# Nanobody variants against a STAS domain-containing protein

The target was a STAS domain-containing protein from unclassified Actinomycetospora.

Target sequence: MTAPGDSAPSETSDGLRVTRSWESDRLVLVLRGDLDMDTLAIAQQEVTAAEGQAPPVLVLDLSQLAFVDSSGVRLVLLAQQEADDTSRRFAVRLGHGSTRRLFDMLGITARLEVLDDGEVSSP

Starting nanobody, numbered sequentially along the chain: QVQLQESGGGLVQAGGSLRLSCTASGRTFFIYGTGWFRQAPGKDREFVAAISWDGGKTDNAGSVKGRFTISRDNAKNTVYLQMNSLKPEDTAVYYCAAGDDGPGRDPEEYDYWGQGTQVTVSS

Predicted complex (target, then binder):
């Protein structure tokens, strides 16, 4: 019997890789690769799992993405909604490239807590 | 959840212009598509225009095509209907509505409705 998915986490060449780590009291998901319609399910599974841990702060680090489209941005906005609904803090890292420009173009950056260049530091 | 408030209605001469605004309270309006509908006395509510959450897709009823333009500013939680070349048959109460992210013509696809704003076109 073949056991797809028993190997190491997905490579980043054509898809999405999500790594999870704790930075002090923040649960950080770093997304690398493409965040679009084809990879939304992978991203959603990881976000849902992270939300299930009820972290005081959930951070989506999008600064390492190669590509994101508006469907990927909507997933981020839904994560913000879930955090609001459960009275938890949610923040993002956008970096300074095309991901940031897309969020700016959509007019939503000011409605998110953006953690870039050490705006929030761990002890 | 979402509370919608229309503004910008009033009395205008035929050939004139008005800009309607639909502003939402609540943190998550910007994940919804928005539609404008209108109802003249003695008539059923009819579709006017709709816009997707990201502004990437718009749809206009044939009767207003080329005269009305729908747009949105997610930073302000606001959707606009620019109405030009107004005609007496545009006289109606205009309602904004919000629902899932696609532009839809069916009022039953919309979960949230404003109270309406009167537009009266004299000639």
């Amino acid at each position: 019997m073949t056991a797809p998915g028993d190997s190491a986490p997905s490579e980043t060449s054509d898809g999405l890789r999500v790594t999870r780590s704790w930075e002090s009291d923040r649960l950080v998901l770093v997304l690398r690769g493409d965040l679009d319609m084809d990879t939304l399910a992978i991203a959603q599974q990881e976000v849902t799992a992270a939300e299930g841990q009820a972290p005081p702060v959930l951070v989506l680090d999008l600064s390492q993405l190669a590509f994101v489209d508006s469907s990927g941005v909507r997933l981020v906005l839904l994560a913000q909604q879930e955090a609001d609904d459960t009275s938890r803090r949610f923040a993002v890292r956008l970096g300074h490239g095309s991901t940031r420009r897309l969020f700016d173009m959509l007019g939503i950056t000011a409605r998110l807590e953006v953690l870039d260049d050490g705006e929030v530091s761990s002890p | 959840q979402v509370q919608l408030q229309e503004s910008g209605g009033g009395l205008v001469q035929a050939g004139g212009s008005l800009r309607l605004s639909c502003t939402a309270s609540g943190r998550t309006f910007f994940i919804y598509g928005t539609g404008w509908f209108r109802q003249a006395p003695g008539k059923d509510r009819e579709f006017v225009a709709a816009i997707s959450w990201d502004g990437g897709k718009t749809d206009n009823a044939g009767s207003v095509k080329g005269r009305f333009t729908i747009s949105r500013d997610n930073a302000k939680n606001t959707v606009y209907l620019q109405m030009n070349s107004l005609k007496p048959e545009d006289t109606a109460v205009y309602y904004c509505a919000a629902g899932d992210d696609g532009p839809g013509r069916d009022p039953e696809e919309y979960d949230y409705w404003g109270q309406g704003t009167q537009v009266t076109v004299s000639s």

All structures and binding changes came from computational predictions of the interface, not from measurements.

## Proline in place of Phe30, threonine in place of Ile31, aspartate in place of Glu109

The starting nanobody was the first template. Its CDR1 residue Phe30 lay against target Leu77, Ile108 and Arg111. Its Ile31 touched target Leu77 and Leu78 and made a backbone hydrogen bond to target Arg74, while its Glu109, in CDR3, had no steady partner.

Relative to the template, these substitutions seemed to disfavor predicted complex formation. The variant could not be placed reliably, and no single substitution could be blamed.

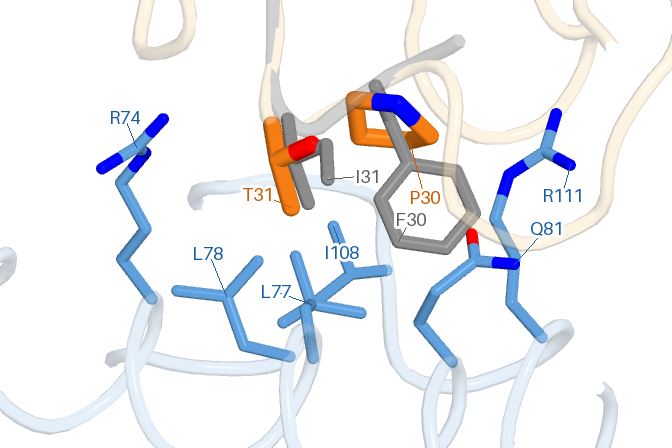
Proline in place of Phe30 and threonine in place of Ile31 near target Leu77, Leu78 and Ile108, with old side chains gray, new ones orange and target residues blue. In every panel, a dashed line is a polar contact in that particular model; the description keeps to bonds found in a majority of the models.

## Phenylalanine in place of Trp53, serine in place of Gly99, tyrosine in place of Asp101

Binder Trp53, in CDR2, covered target Ser70, Val73, Arg74 and Leu77. In CDR3, Asp101 rested against target Arg74 and Gly99 made no lasting contact.

With these substitutions, predicted binding would probably be severely compromised. No dependable pose emerged. The smaller ring and the lost negative charge were both plausible causes.

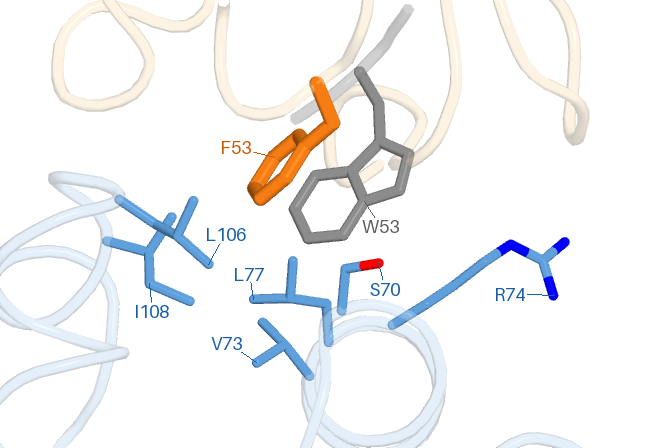
Phenylalanine in place of Trp53, with target Ser70, Val73, Arg74 and Leu77.

## Serine in place of Arg27, isoleucine in place of Asp54, threonine in place of Asp101

Binder Arg27, in CDR1, formed a salt bridge with target Asp84. Asp54, in CDR2, hydrogen-bonded to target Ser70, and Asp101 met target Arg74.

The substitutions probably left the nanobody binding far less tightly in the model. Its position was unresolved, perhaps because so many charged partners had been removed together.

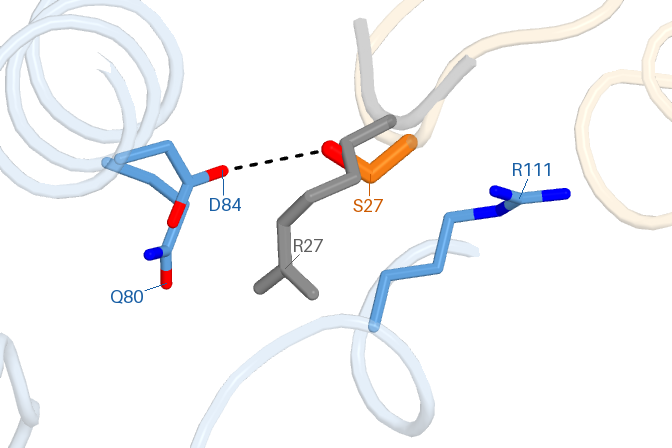
Serine in place of Arg27, with target Gln80, Asp84 and Arg111.

## Threonine in place of Ile31

Binder Ile31 nestled against target Leu77 and Leu78, its backbone bonded to target Arg74.

The threonine variant lost a great deal of predicted affinity and found no reliable pose. Threonine is branched like isoleucine but smaller and polar, so it may have suited the leucines poorly while the surrounding loop remained unchanged.

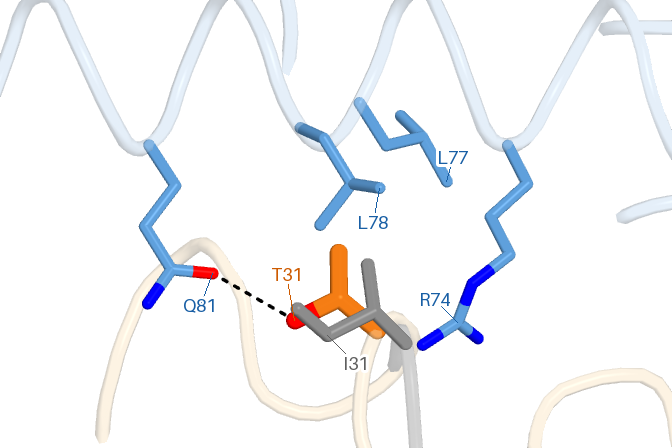
Threonine in place of Ile31, with target Arg74, Leu77, Leu78 and Gln81.

## Tyrosine in place of Phe30, leucine in place of Ile31, alanine in place of Asp54

Binder Phe30 and Ile31 shared target Leu77 and reached target Ile108 and Leu78, respectively. Binder Asp54 hydrogen-bonded to target Ser70.

The combination likely made a much looser binder than the template, as modelled. The pose was uncertain, leaving the added hydroxyl, the shifted branch and the lost carboxylate all under suspicion.

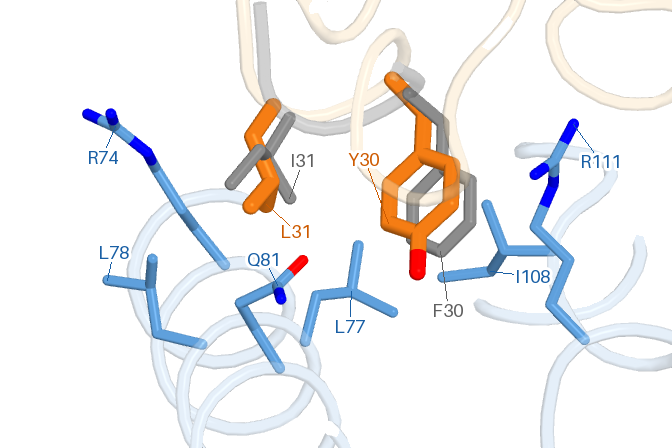
Tyrosine in place of Phe30 and leucine in place of Ile31, with target Leu77, Leu78, Ile108 and Arg111.

## Asparagine in place of Arg27, serine in place of Thr28, tyrosine in place of Ile31

Along CDR1, Arg27 paired with target Asp84, Thr28 hydrogen-bonded to target Gln81, and Ile31 touched target Leu77 and Leu78.

Compared with the template, this set appeared to disfavor complex formation in the prediction. No trustworthy placement was found. Asparagine could not supply a salt bridge, and tyrosine may have crowded the target helix.

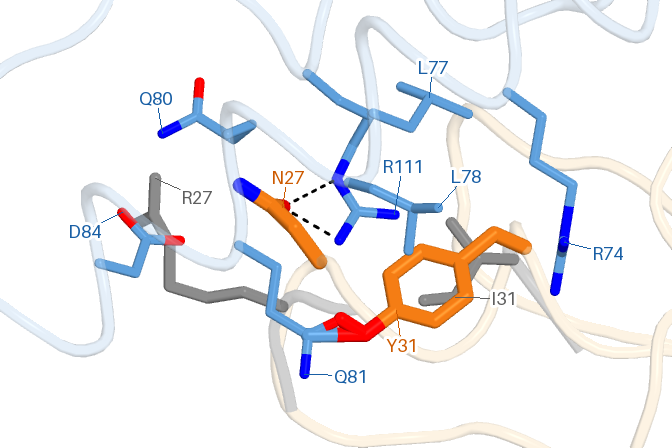
Asparagine in place of Arg27 and tyrosine in place of Ile31, with target Leu77, Leu78, Gln81 and Asp84.

## Aspartate in place of Glu109

Binder Glu109, in CDR3, had no consistent contact with the target.

With aspartate there, predicted binding would probably be about the same. The shorter side chain kept its charge and likewise stayed clear of the target. The template was retained.

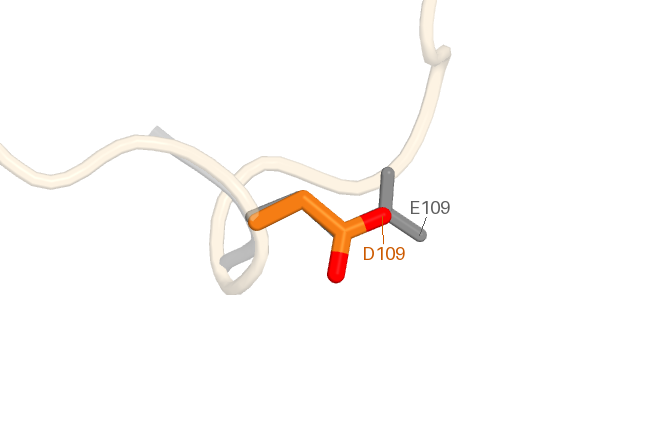
Aspartate in place of Glu109, with no target residue near enough to draw.

## Valine in place of Arg27, valine in place of Thr28, phenylalanine in place of Trp53

Binder Arg27 and Thr28 made polar bonds to target Asp84 and Gln81, respectively, while Trp53 spanned the target helix from Ser70 to Leu77.

These substitutions probably left the nanobody binding less tightly in the model. Binder Val27 only grazed target Gln81, Val28 leaned on target Arg111, and Phe53 kept only target Ser70. Binder Phe30 also lost target Arg111, and Asp101 lost target Arg74. Fewer polar bonds and a smaller aromatic footprint could each have contributed.

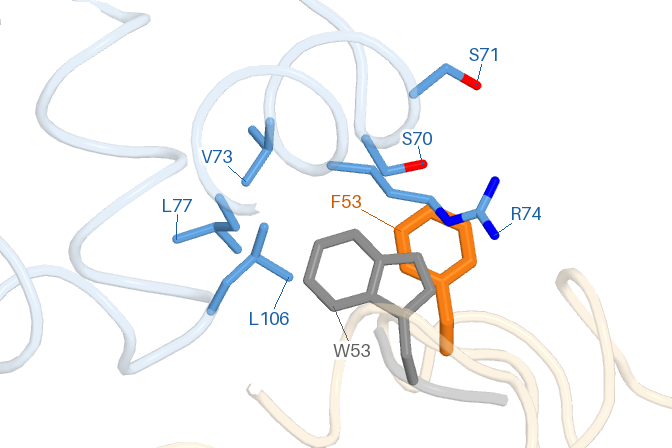
Phenylalanine in place of Trp53, with target Ser70, Val73, Arg74 and Leu77.

## Arginine in place of Phe30, glutamate in place of Asp54, glycine in place of Asp101

Binder Phe30 contacted target Leu77, Ile108 and Arg111, while Asp54 engaged target Ser70 and Asp101 met target Arg74.

The variant lost much of its predicted affinity and had no convincing pose. A positive charge near target Arg111 and the loss of a negative one near target Arg74 may both have been unfavorable.

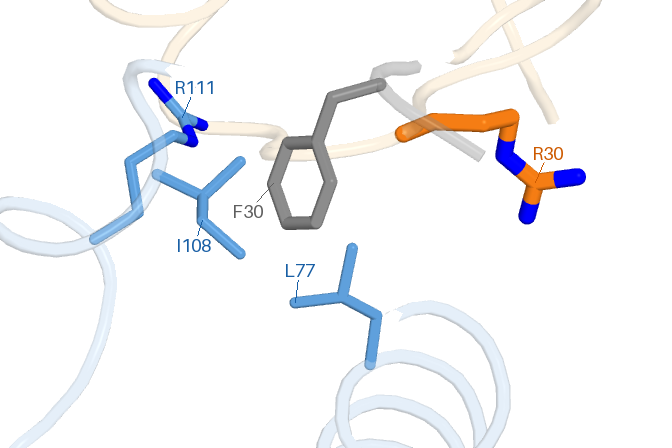
Arginine in place of Phe30, overlaid on the template's pose, with target Leu77, Ile108 and Arg111.

## Proline in place of Phe30

The ring of binder Phe30 sat against target Leu77, Ile108 and Arg111.

Proline likely made the nanobody a tighter binder than the template, as modelled. It kept target Ile108 and Arg111 but gave up Leu77. Binder Thr28 gained contact with target Gln80, and framework Asn77 gained a hydrogen bond to target Arg111. Meanwhile, binder Trp53 lost target Leu77, and framework Asn74 lost its hydrogen bond to the backbone of target Leu106.

Proline restricts the backbone and may have steadied CDR1 while still offering a nonpolar surface. This variant became the template.

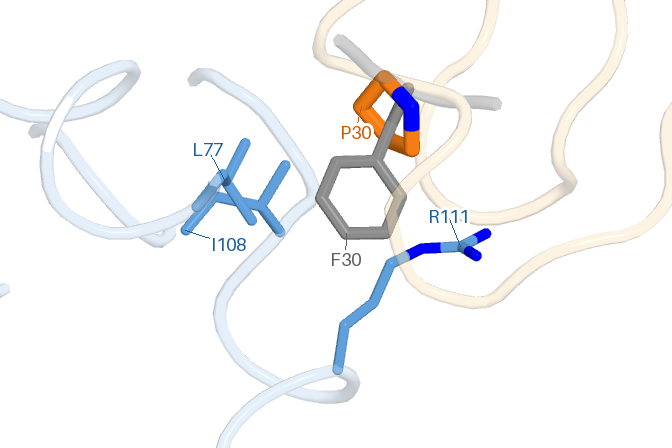
Proline in place of Phe30, with target Leu77, Ile108 and Arg111.

## Tyrosine in place of Asp101

Binder Asp101 lay against target Arg74.

Relative to the template, tyrosine seemed to strongly disfavor predicted complex formation. Its ring only brushed target Arg74. A small acidic group probably complemented that arginine better, in keeping with the earlier variants that lacked Asp101.

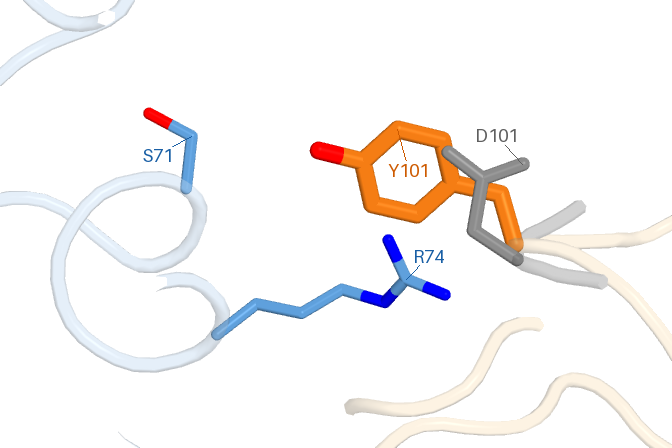
Tyrosine in place of Asp101, with target Ser71 and Arg74.

## Alanine in place of Gly26

Binder Gly26, at the start of CDR1, made only glancing contact with target Arg111.

With alanine there, predicted binding would probably be compromised. The glancing contact persisted, but binder Pro30 lost target Arg111 and Asp54 let go of target Ser70. The effect looked indirect, perhaps a change in backbone preference that this version of the loop accommodated poorly.

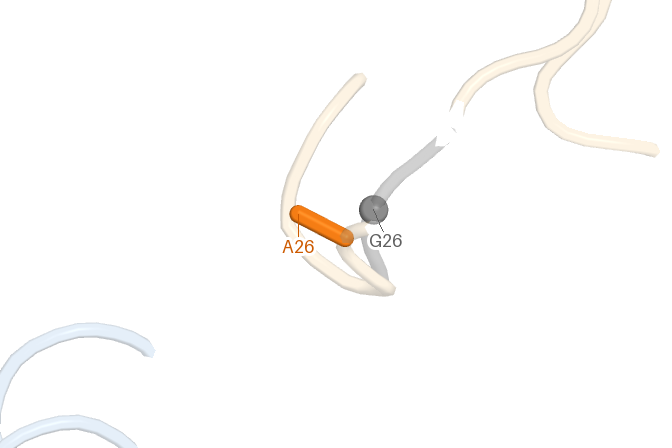
Alanine in place of Gly26, with no target residue near enough to draw.

## Threonine in place of Ile31, arginine in place of Lys57, serine in place of Gly104

Binder Ile31 touched target Leu77 and Leu78 and bonded through its backbone to target Arg74. Neither Lys57, in CDR2, nor Gly104, in CDR3, had a steady partner.

The substitutions probably left the nanobody binding far less tightly in the model, and its pose was undetermined. This echoed the lone threonine variant, although the cause was not isolated here.

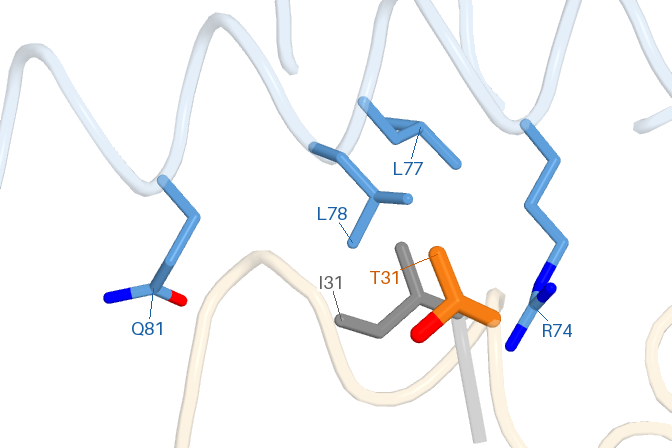
Threonine in place of Ile31, with target Arg74, Leu77, Leu78 and Gln81.

## Glutamine in place of Arg27, alanine in place of Trp53, glycine in place of Asp101

In this template, binder Arg27 paired with target Asp84, touched target Gln80 and hydrogen-bonded with target Arg111. Binder Trp53 covered target Ser70, Val73 and Arg74, and Asp101 also met that arginine.

The variant lost predicted affinity by a wide margin and could not be positioned reliably. Removing a salt bridge, a broad ring and an acidic group together probably left too little to hold it.

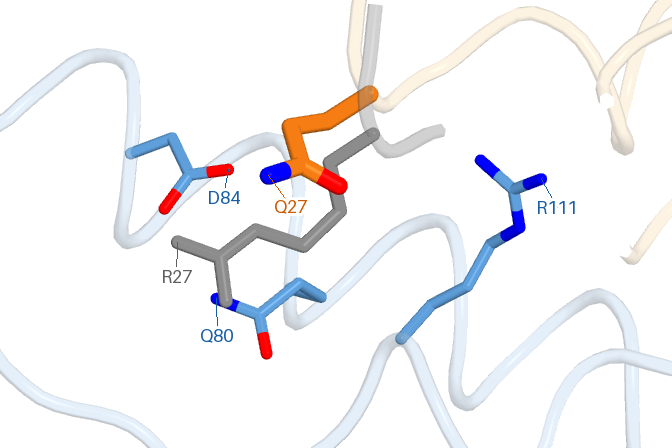
Glutamine in place of Arg27, overlaid on the template's pose, with target Gln80, Asp84 and Arg111.

## Arginine in place of Pro30, lysine in place of Asp54, methionine in place of Asp100

Binder Pro30 rested on target Ile108 and Arg111, Asp54 hydrogen-bonded to target Ser70, and Asp100, in CDR3, skimmed target Arg74.

The combination likely made a far looser binder than the template, as modelled. No clear pose emerged. Each substitution made the binder more positive, which may have been unwelcome near the target's arginines.

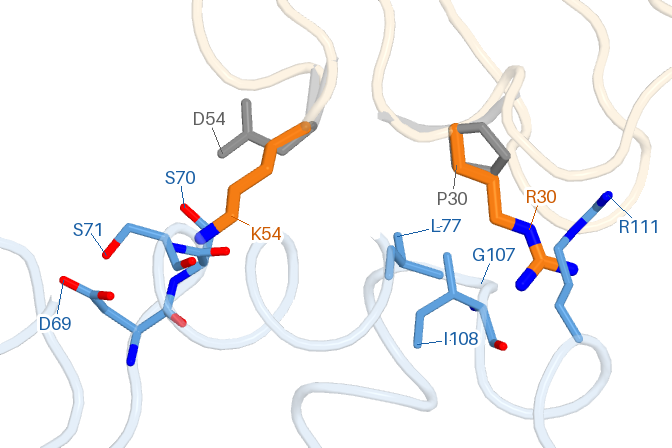
Arginine in place of Pro30 and lysine in place of Asp54, overlaid on the template's pose, with target Asp69, Ser70, Ile108 and Arg111.

## Arginine in place of Lys57

Binder Lys57 had no regular contact with the target.

Relative to the template, arginine seemed to leave predicted complex formation essentially unaffected. It preserved the charge and found no partner either. The substitution was not carried forward.

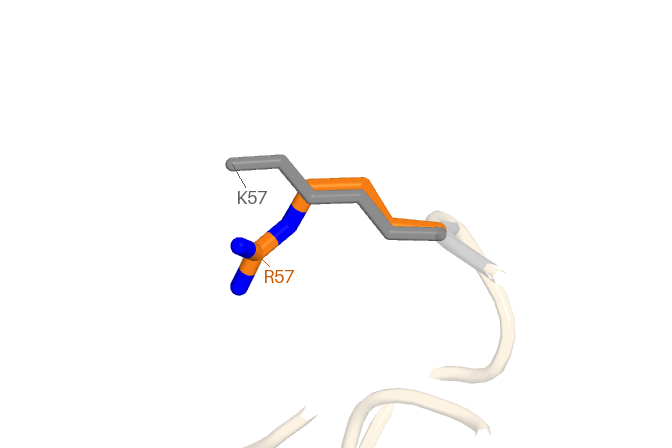
Arginine in place of Lys57, with no target residue near enough to draw.

## Alanine in place of Gly26, threonine in place of Ile31, serine in place of Gly104

Binder Gly26 grazed target Arg111, and Gly104 had no steady partner. Binder Ile31 lay against target Leu77 and Leu78, its backbone bonded to target Arg74.

With these substitutions, predicted binding would probably be improved. The pose shifted, bringing binder Thr31 against target Ser70, Val73 and Arg74, where it kept the backbone bond to Arg74 and added a hydrogen bond to the same residue. Binder Arg27 traded its packing against target Gln80 and Arg111 for Leu77 and Gln81, and Thr28 moved from target Gln80 to Arg74. Neither Ala26 nor Ser104 made steady contact.

Threonine's hydroxyl plausibly suited this more polar site. Yet Ala26 and Thr31 had each lowered predicted binding alone, so the gain seemed to depend on the combination, perhaps through a reshaped CDR1. This variant became the template.

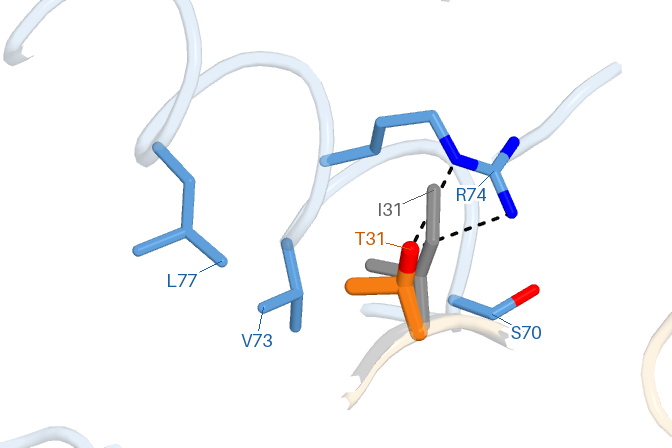
Threonine in place of Ile31, with the old binder overlaid on the new pose beside target Ser70, Val73, Arg74 and Leu77.

## Phenylalanine in place of Asp54

In the shifted pose, binder Asp54 only lightly contacted target Met105 and Leu106.

Phenylalanine probably left the nanobody binding far less tightly in the model, with no credible pose. The contacts did not explain this, since the neighboring target residues were nonpolar. Aspartate may have supported the CDR2 turn.

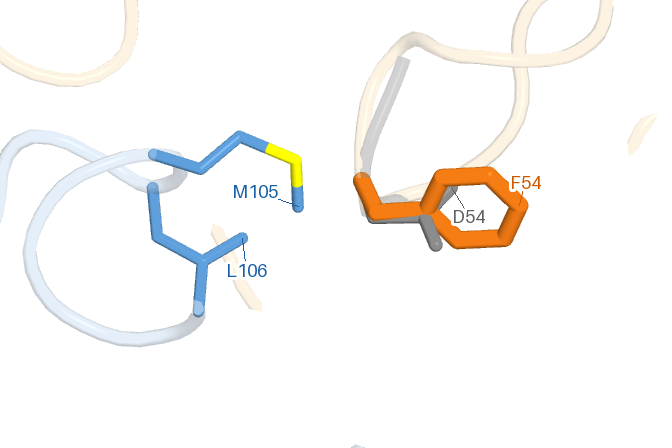
Phenylalanine in place of Asp54, overlaid on the template's pose, with target Met105 and Leu106.

## The final design and what the predictions favored

The best design carried alanine in place of Gly26, proline in place of Phe30, threonine in place of Ile31 and serine in place of Gly104. It was predicted to bind far better than the starting nanobody, with moderate confidence in its interface.

Final sequence: QVQLQESGGGLVQAGGSLRLSCTASARTFPTYGTGWFRQAPGKDREFVAAISWDGGKTDNAGSVKGRFTISRDNAKNTVYLQMNSLKPEDTAVYYCAAGDDGPSRDPEEYDYWGQGTQVTVSS

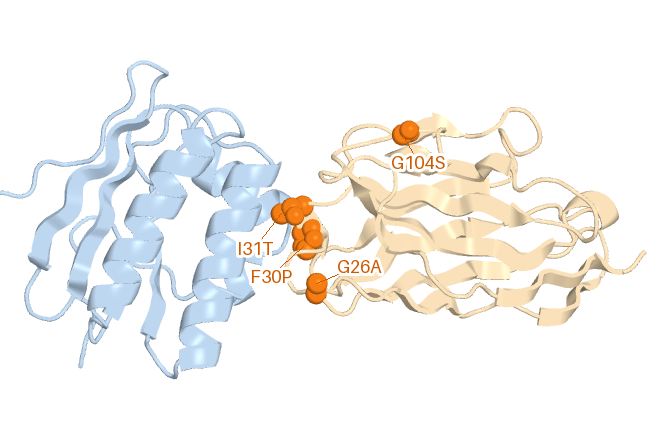
The final complex, with the target pale blue, the binder pale orange and side chains that differ from the start as orange spheres.

The predictions favored a binder that met this largely helical site chiefly through CDR1. A long, positive side chain, Arg27, paired with target Asp84 and hydrogen-bonded to target Gln81. Compact, nonpolar Pro30 rested on target Ile108, while Thr28, Thr31 and Tyr32 gathered around target Arg74. The small, polar Thr31 was favored only in the company of Ala26, Pro30 and Ser104.

Beyond CDR1, the broad ring of binder Trp53 covered target Asp69, Ser70, Val73, Leu102 and Leu106. Binder Asp101 hydrogen-bonded to target Ser70, and framework Asn74 and Asn77 to target Arg111.

The predictions argued against aromatic rings in place of binder Asp54 or Asp101. They also disfavored replacing Arg27, shrinking Trp53 or adding positive charge near the target's arginines, although those changes were tested only in combinations. Conservative substitutions at binder positions 57 and 109, away from the interface, offered no predicted benefit.